Side-chain swaps in a minibinder for a velvet domain protein

The surface covered by this binder was a largely hydrophobic patch of strands, bordered by loops and short helices, on a velvet domain-containing protein from Kickxellaceae. The 71-residue minibinder lay against it with its second and third helices and the loop between them. All structures here were computed, and every effect on binding is a prediction drawn from them rather than a measurement.

Target sequence: MLRPAYEFCDPADFHGSSEDMDGLPFNLPVIPTYVQHHNKGRLRKYELEMAQHPIRARMCGFGEKDRRPLDPPPVVRLRVRDDSGEFLQSEDVEVWKFVVSATLWAPHSDNDRSIVINPNTLPSSVPMYTPAAPAATASVMSLSEPVKVRNLVGTTVSNAYLLKDHRDNLSIFFIFHDLSVRTEGQFRLKFQFTVIPSEEDPRAFVECVTWSNVFEVFSAKTFPGMTDSTELSKAFAGQGIKITIRKNSRGRVYLPRPDDDDPDDDDDPSAIR

Starting binder sequence: SISKELIQQLEDLVNDNAGYLTKDQLTFLEIIVTALQIIQREGFKDKPSLKFLRELIRFFKQVIKEAKEAQ

Computed backbone of the complex, before any changes:
């Protein structure tokens, strides 16, 4: 397999350039100062698990508007137990307080892959020719420090949805339908759960994580195509979630633009479904 | 709306005080603001009350106060 060499950065070195609306390349910490607000009567236990793993994607590269969502969309499920160990009914919890965030990681190591250097900004090893020719070519190369950008783009934060799965079981889900990865390669997603704090629960830090399976991001030339929509995705689409549904087809028939509607697209509000 | 204004206050608190916050604190508060903005933008049926948003503003102020005192 031919793989370009990418330079990844420690997220701790990524400062003051967060232009993504919903993308945050970080781990959720336990923040010590909030432990002192003494949510000591916390009687709930949270269990986070994958409901749907991504399998593949086409890389979206370093352009402004190229989106190539993970396929199928990752879905995470939350279950909540009370102090007796019994699962709470999903409709009996305030689900809007529940948040899951996603970060991008190496497939087999604890190396964060959320930040990458845009290779188009590297000091170039572009062809070295005789002095008469290279001067004009060299003038188009990057003249500044390499630019660090987010490698995982799209909406990396999901609020909780109270939805029925394809077996008609009501559960709490987090859906990541528009994530894209700039670089080709193999990756995992790390999903971290938190609860928005309140006066009755001021220290609702839950260090609860789950990991996707390893998935592959392909170049356009090597991309094997989208998978058929899962039964879970179909169930969610039927409940109004913005997930594009593809039929199994012998000819791989797509709608001409079965795209995930992008807010920065046309000014046609009636096109939203 | 009043909810939109309160969520904007939360975002402003974070942006105006980012320099006092550790990266972990900043990250945590930004996740919360992002989640609330999504709830508002997407029109979720189950939404935070105005009372809750005002409590959360007090929480953000307390975090910032403690961060400033740790300087």
């Amino acid at each position: 397999m031919l793989r370009p060499a990418y330079e990844f950065c420690d997220p701790a070195d990524f400062h003051g350039s967060s232009e993504d609306m919903d993308g945050l390349p970080f781990n959720l910490p336990v923040i010590p100062t909030y432990v002192q607000h003494h949510n000591k009567g916390r009687l709930r236990k949270y269990e986070l698990e994958m409901a749907q793993h991504p399998i593949r994607a086409r890389m979206c590269g370093f352009g402004e508007k190229d989106r190539r969502p993970l396929d199928p969309p990752p879905v995470v499920r939350l279950r909540v137990r009370d102090d007796s160990g019994e699962f709470l009914q999903s409709e009996d919890v305030e689900v809007w307080k529940f948040v899951v965030s996603a970060t991008l990681w190496a497939p087999h190591s604890d190396n964060d892959r959320s930040i990458v250097i845009n290779p188009n900004t590297l000091p170039s090893s572009v062809p070295m020719y005789t002095p008469a020719a290279p001067a004009a070519t060299a003038s188009v190369m990057s003249l500044s420090e390499p630019v660090k950008v987010r490698n995982l783009v799209g909406t990396t934060v999901s609020n909780a949805y109270l939805l029925k799965d394809h077996r008609d079981n009501l559960s709490i889900f987090f859906i990541f339908h528009d994530l894209s990865v700039r670089t080709e390669g193999q990756f995992r997603l790390k999903f971290q759960f938190t609860v928005i704090p309140s006066e009755e629960d001021p220290r609702a830090f839950v260090e609860c994580v789950t990991w996707s399976n390893v998935f592959e991001v392909f170049s356009a030339k090597t991309f094997p195509g989208m998978t058929d929509s899962t039964e879970l995705s179909k169930a969610f689409a039927g409940q109004g979630i913005k997930i594009t549904i593809r039929k199994n087809s012998r000819g791989r028939v797509y709608l001409p633009r079965p795209d995930d509607d992008d807010p920065d697209d046309d000014d046609d509000p009636s096109a939203i479904r | 709306s009043i909810s939109k204004e309160l969520i904007q206050q939360l975002e402003d608190l974070v942006n105006d005080n980012a320099g006092y916050l550790t990266k972990d604190q900043l990250t945590f508060l930004e996740i919360i603001v992002t989640a609330l903005q999504i709830i508002q933008r997407e029109g979720f049926k189950d939404k935070p009350s105005l009372k809750f948003l005002r409590e959360l503003i007090r929480f953000f102020k307390q975090v910032i106060k403690e961060a400033k005192e740790a300087q």

At the outset, the binder's second helix set F28, I31 and I32 against target loop residues including L28, I196 and P197, while its T34 and A35 met the strands. The connecting loop covered target W96 and Y161, and the third helix ran from target W96 toward E199.

The first step, K23→E in the binder's second helix, was predicted to strengthen binding greatly. The lysine had rested on target A12 and hydrogen-bonded to its backbone, whereas the glutamate found no lasting partner. Elsewhere, binder F28 traded target F205 for L28, and binder I32 lost target I196. These contacts do not explain the gain. The variant became the best design so far.

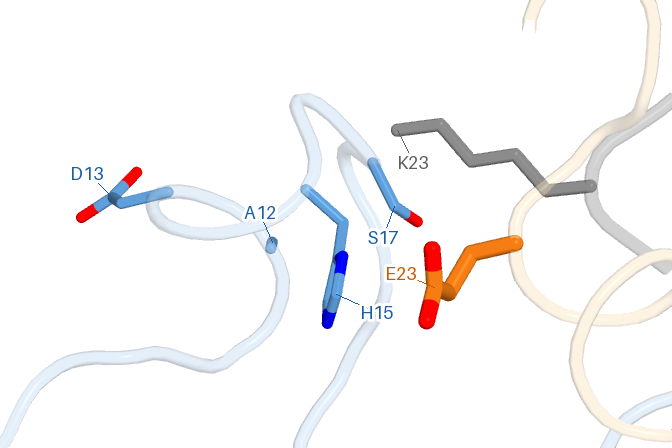
K23→E near target A12, D13 and H15, with the old side chain in gray, the new one in orange and target residues in blue. These views use one predicted model apiece and draw its polar contacts as dashes; a bond that most other predictions lack is treated as absent in the text.

With E55→R in the third helix, predicted binding was reduced. The glutamate had lain against target E199, placing two negative charges together, and the arginine formed a salt bridge there instead. That would ordinarily look favorable, but exposed salt bridges often barely repay the cost of shedding water and ordering a long side chain. The cause remained unclear, and E55 stayed.

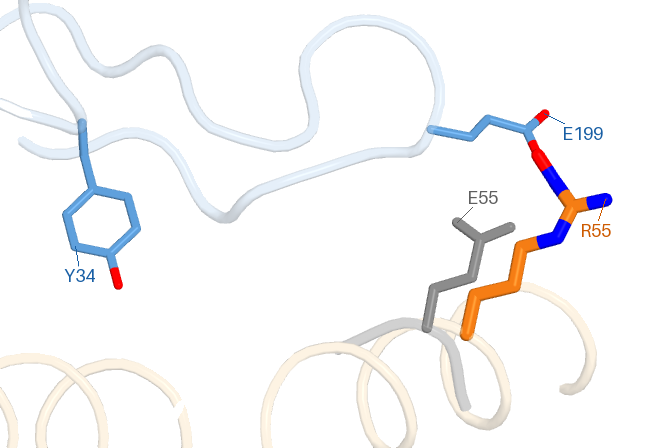
E55→R with target Y34 and E199.

The swap F59→N, one turn along the same helix, was predicted to weaken binding. The phenylalanine ring had packed against target Y34 and P197, while the asparagine offered only a hydrogen bond to Y34. A small polar group probably could not replace the lost nonpolar surface, and the swap was dropped.

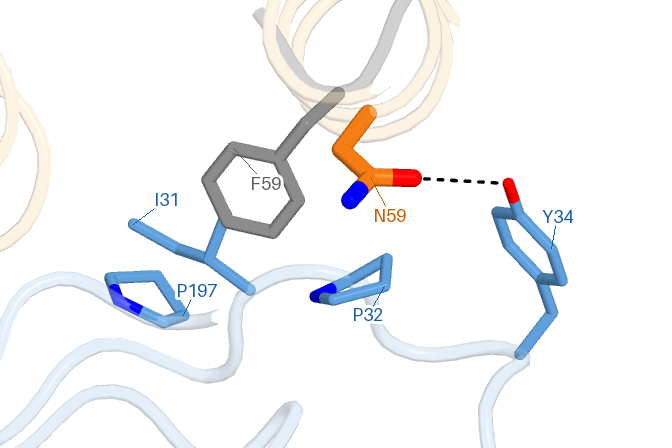
F59→N among target I31, Y34 and P197.

In the binder's loop, K47→Y made the modelled interface deteriorate sharply. The lysine had only grazed target W96, yet the tyrosine variant could not be placed reliably on the target. That left no new contacts to interpret, and K47 was retained.

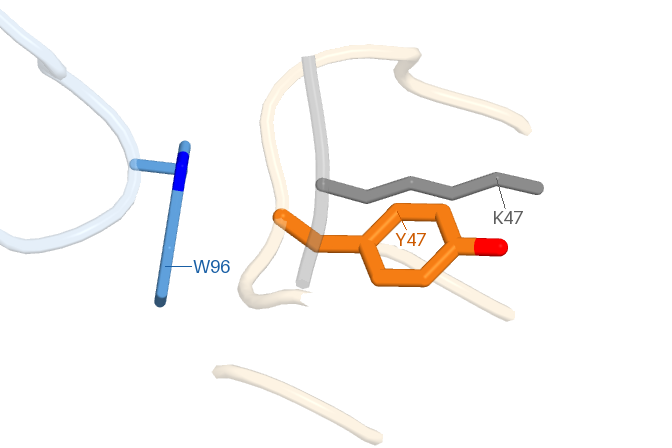
K47→Y beside target W96, with the variant overlaid on the earlier design's pose.

Back in the third helix, F59→R was far inferior by the score. The arginine gave up the ring's contacts with target Y34 and P197, lying along S198 and E199 and hydrogen-bonding to the S198 backbone. The binder shifted, so that its F28 left target L28 and its I31 left target V157. As with asparagine, a new hydrogen bond seemed a poor exchange for aromatic packing, and the swap was not kept.

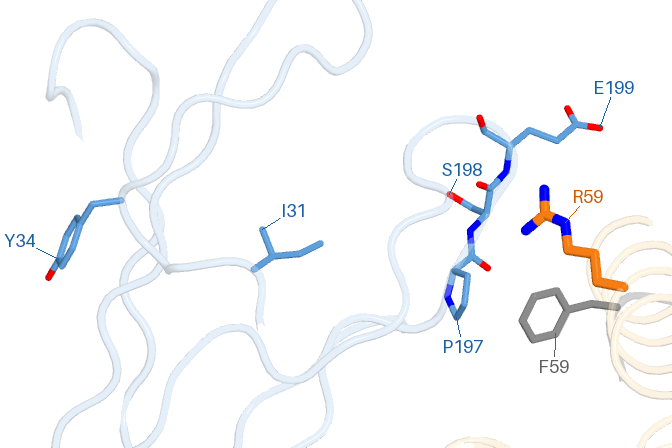
F59→R with target Y34, P197, S198 and E199.

The next step, Q25→I in the second helix, was predicted to diminish binding severely. The glutamine had leaned on target L28. Although isoleucine might seem a natural partner for leucine, the variant had no dependable binding position and was set aside.

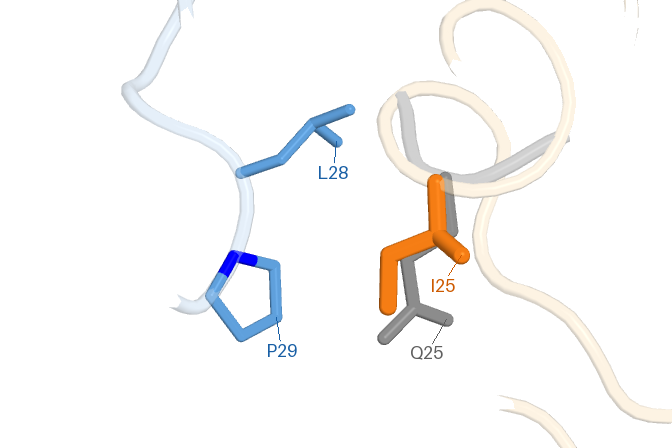
Q25→I near target L28 and P29, superimposed on the earlier design's pose.

At the same position, Q25→E reduced predicted binding. Glutamate has nearly the shape of glutamine, but it did not hold the contact with target L28. Since both a branched hydrophobic residue and a charged one fared worse, the site may have suited a neutral, flexible side chain. Q25 remained.

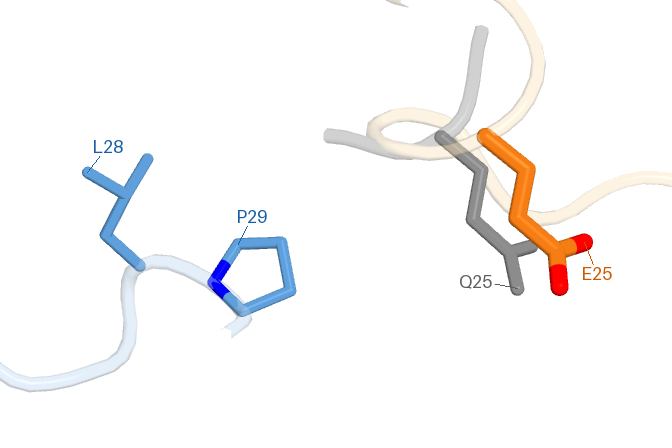
Q25→E beside target L28 and P29.

The modelled interface deteriorated greatly with the neighboring swap D24→W. In the best design so far, the aspartate sat against target F26, but with tryptophan no trustworthy arrangement of the complex emerged. The large ring may have been hard to accommodate, and D24 was kept.

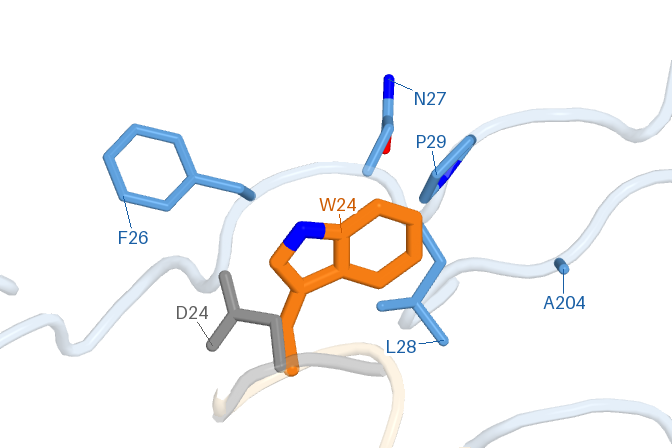
D24→W near target F26, L28 and P29, overlaid on the earlier design's pose.

One step combined E23→Y, K47→M and P48→I, and it was predicted to weaken binding substantially. Each new side chain found a partner, the tyrosine on target P11 and A12 and the other two on target W96. However, the binder moved. Its A35 lost a backbone hydrogen bond to target N159, its F44 left that same residue, and its D46 left target W96. Removing the proline may have loosened the loop, but no single swap could be blamed, and none was carried forward.

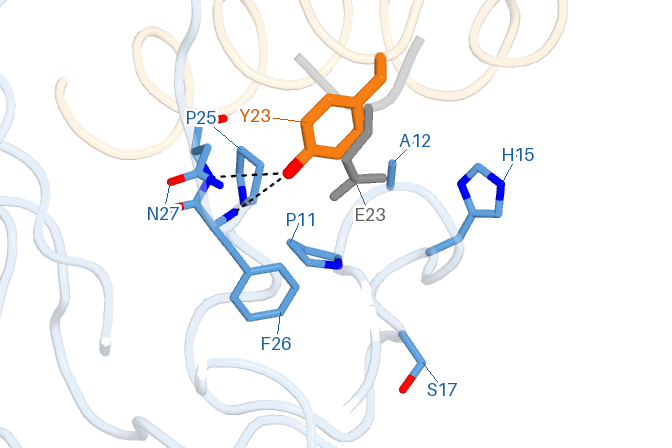
E23→Y with target P11, A12, H15 and F26.

The swap F59→W was predicted to boost binding. Where phenylalanine had touched target Y34 and P197, tryptophan kept P197, reached target I31 and A204, and hydrogen-bonded to the backbone of P202. Binder F28 also gained target I31, and binder I32 regained target I196. Unlike asparagine or arginine, the indole supplied a hydrogen bond while preserving aromatic packing, which plausibly explains the difference. This variant, carrying E23 and W59, became the best design so far.

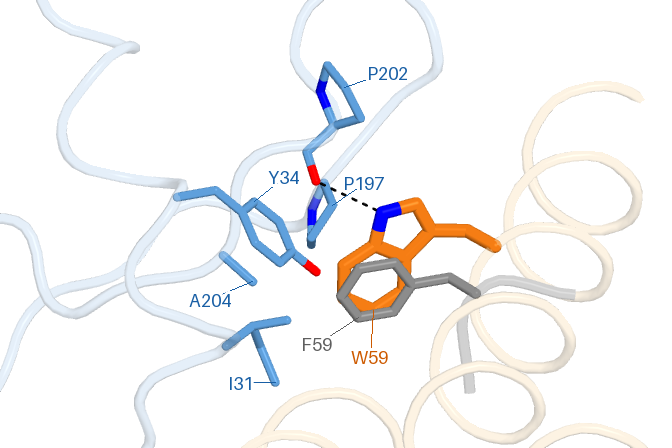
F59→W among target I31, Y34, P197, P202 and A204.

At the end of the second helix, E42→Y left predicted binding much reduced. The glutamate had made no persistent contact with the target, and the placement of the tyrosine variant was too uncertain to suggest a reason. The swap was discarded.

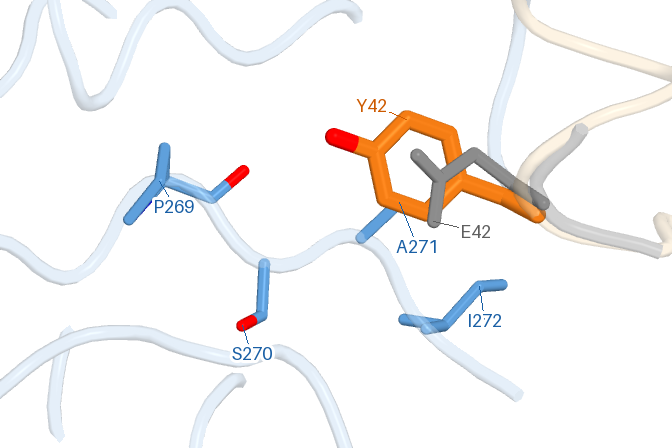
E42→Y near target P269, S270, A271 and I272, superimposed on the earlier design's pose.

When E23→K, Q40→E and F52→Q were made together, the modelled interface improved. The restored K23 only brushed target P11, F14 and H15, and position 40 had no regular partner before or after. Binder F52 had packed against target W96, K97, I196 and S198, whereas glutamine kept W96 and hydrogen-bonded to target E94. Binder L36 now reached target W96, and binder D46 hydrogen-bonded to the backbone of target V95 and W96, although binder V63 lost target I31.

The smaller residue at position 52 may have let the binder settle around target W96, but the credit belonged to the set, especially as it reversed a swap that had helped earlier. All three swaps joined W59 in the best design so far.

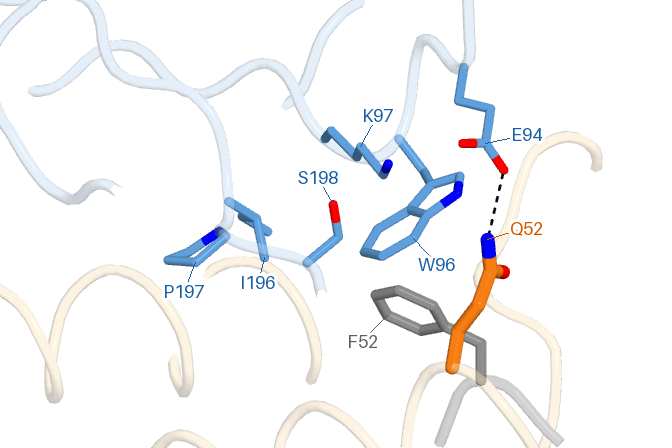
F52→Q with target E94, W96, K97 and I196.

The combination of F28→L, D46→K and P48→V was inferior by the score. Binder F28 had nestled among target I31, T194, P197, A204 and F205. Leucine kept only T194 and A204 of these, while adding target F26. The lysine lost the aspartate's backbone hydrogen bonds and merely skimmed target D267, and the valine stayed on target W96. The binder shifted, its E42 gaining a hydrogen bond to target Y161 and its L36 leaving target W96. Either the lost ring or the altered loop could have been responsible, and the set was rejected.

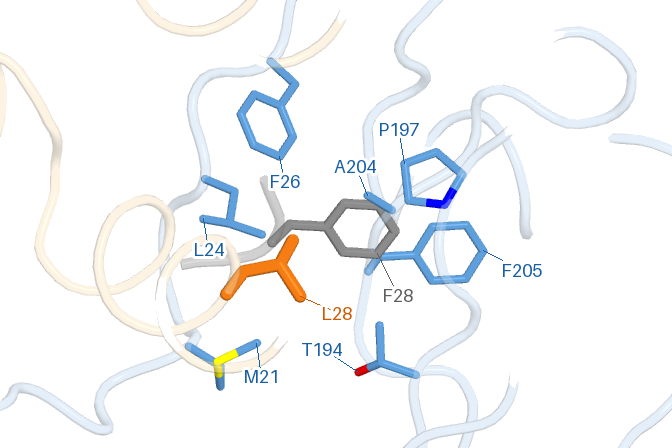
F28→L among target F26, T194, P197, A204 and F205.

After E42→D, predicted binding was essentially unchanged. The glutamate had by now made glancing contact with target Y161, and the shorter aspartate had no stable partner, suggesting that this contact contributed little. E42 was left in place.

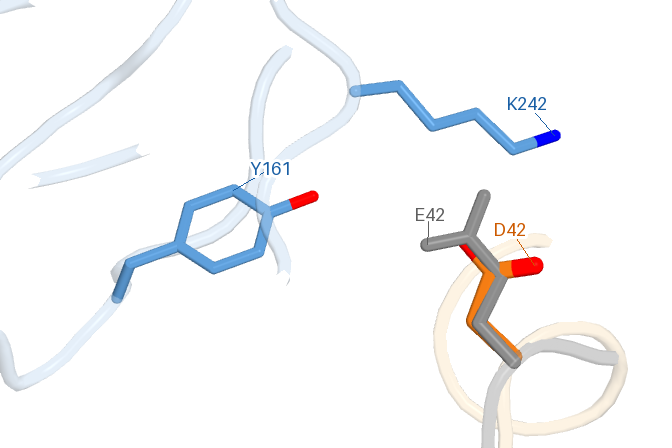
E42→D with target Y161 and K242.

The best design overall differed from the start by Q40→E, F52→Q and F59→W, with position 23 back at lysine. It was predicted to bind far more strongly than the starting design.

Final binder sequence: SISKELIQQLEDLVNDNAGYLTKDQLTFLEIIVTALQIIEREGFKDKPSLKQLRELIRWFKQVIKEAKEAQ

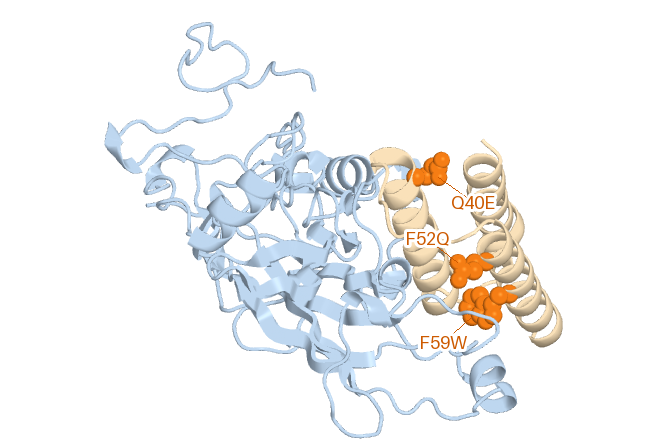
The final complex, with the target in pale blue, the binder in pale orange and the side chains that differ from the start as orange spheres.

For this target, the predictions favored a hydrophobic center, with binder F28, I32 and L56 around the target loop bearing I196 and P197, and binder I31, T34, A35, I39 and F44 along the strands at V157, N159 and Y161. Binder position 59 did best with a large aromatic ring, particularly tryptophan, which could also hydrogen-bond to the target backbone. Around target E94 to W96, the preferred arrangement combined packing from binder L36 and P48 with hydrogen bonds from binder D46 and Q52, though none of these was tested alone.

At the binder's margins, the predictions favored aspartate at 24, glutamine at 25, either acidic residue at 42 and lysine at 47. They argued against bulky aromatics at 24, 42 and 47, against asparagine or arginine at 59, and against arginine at 55 despite its salt bridge to target E199.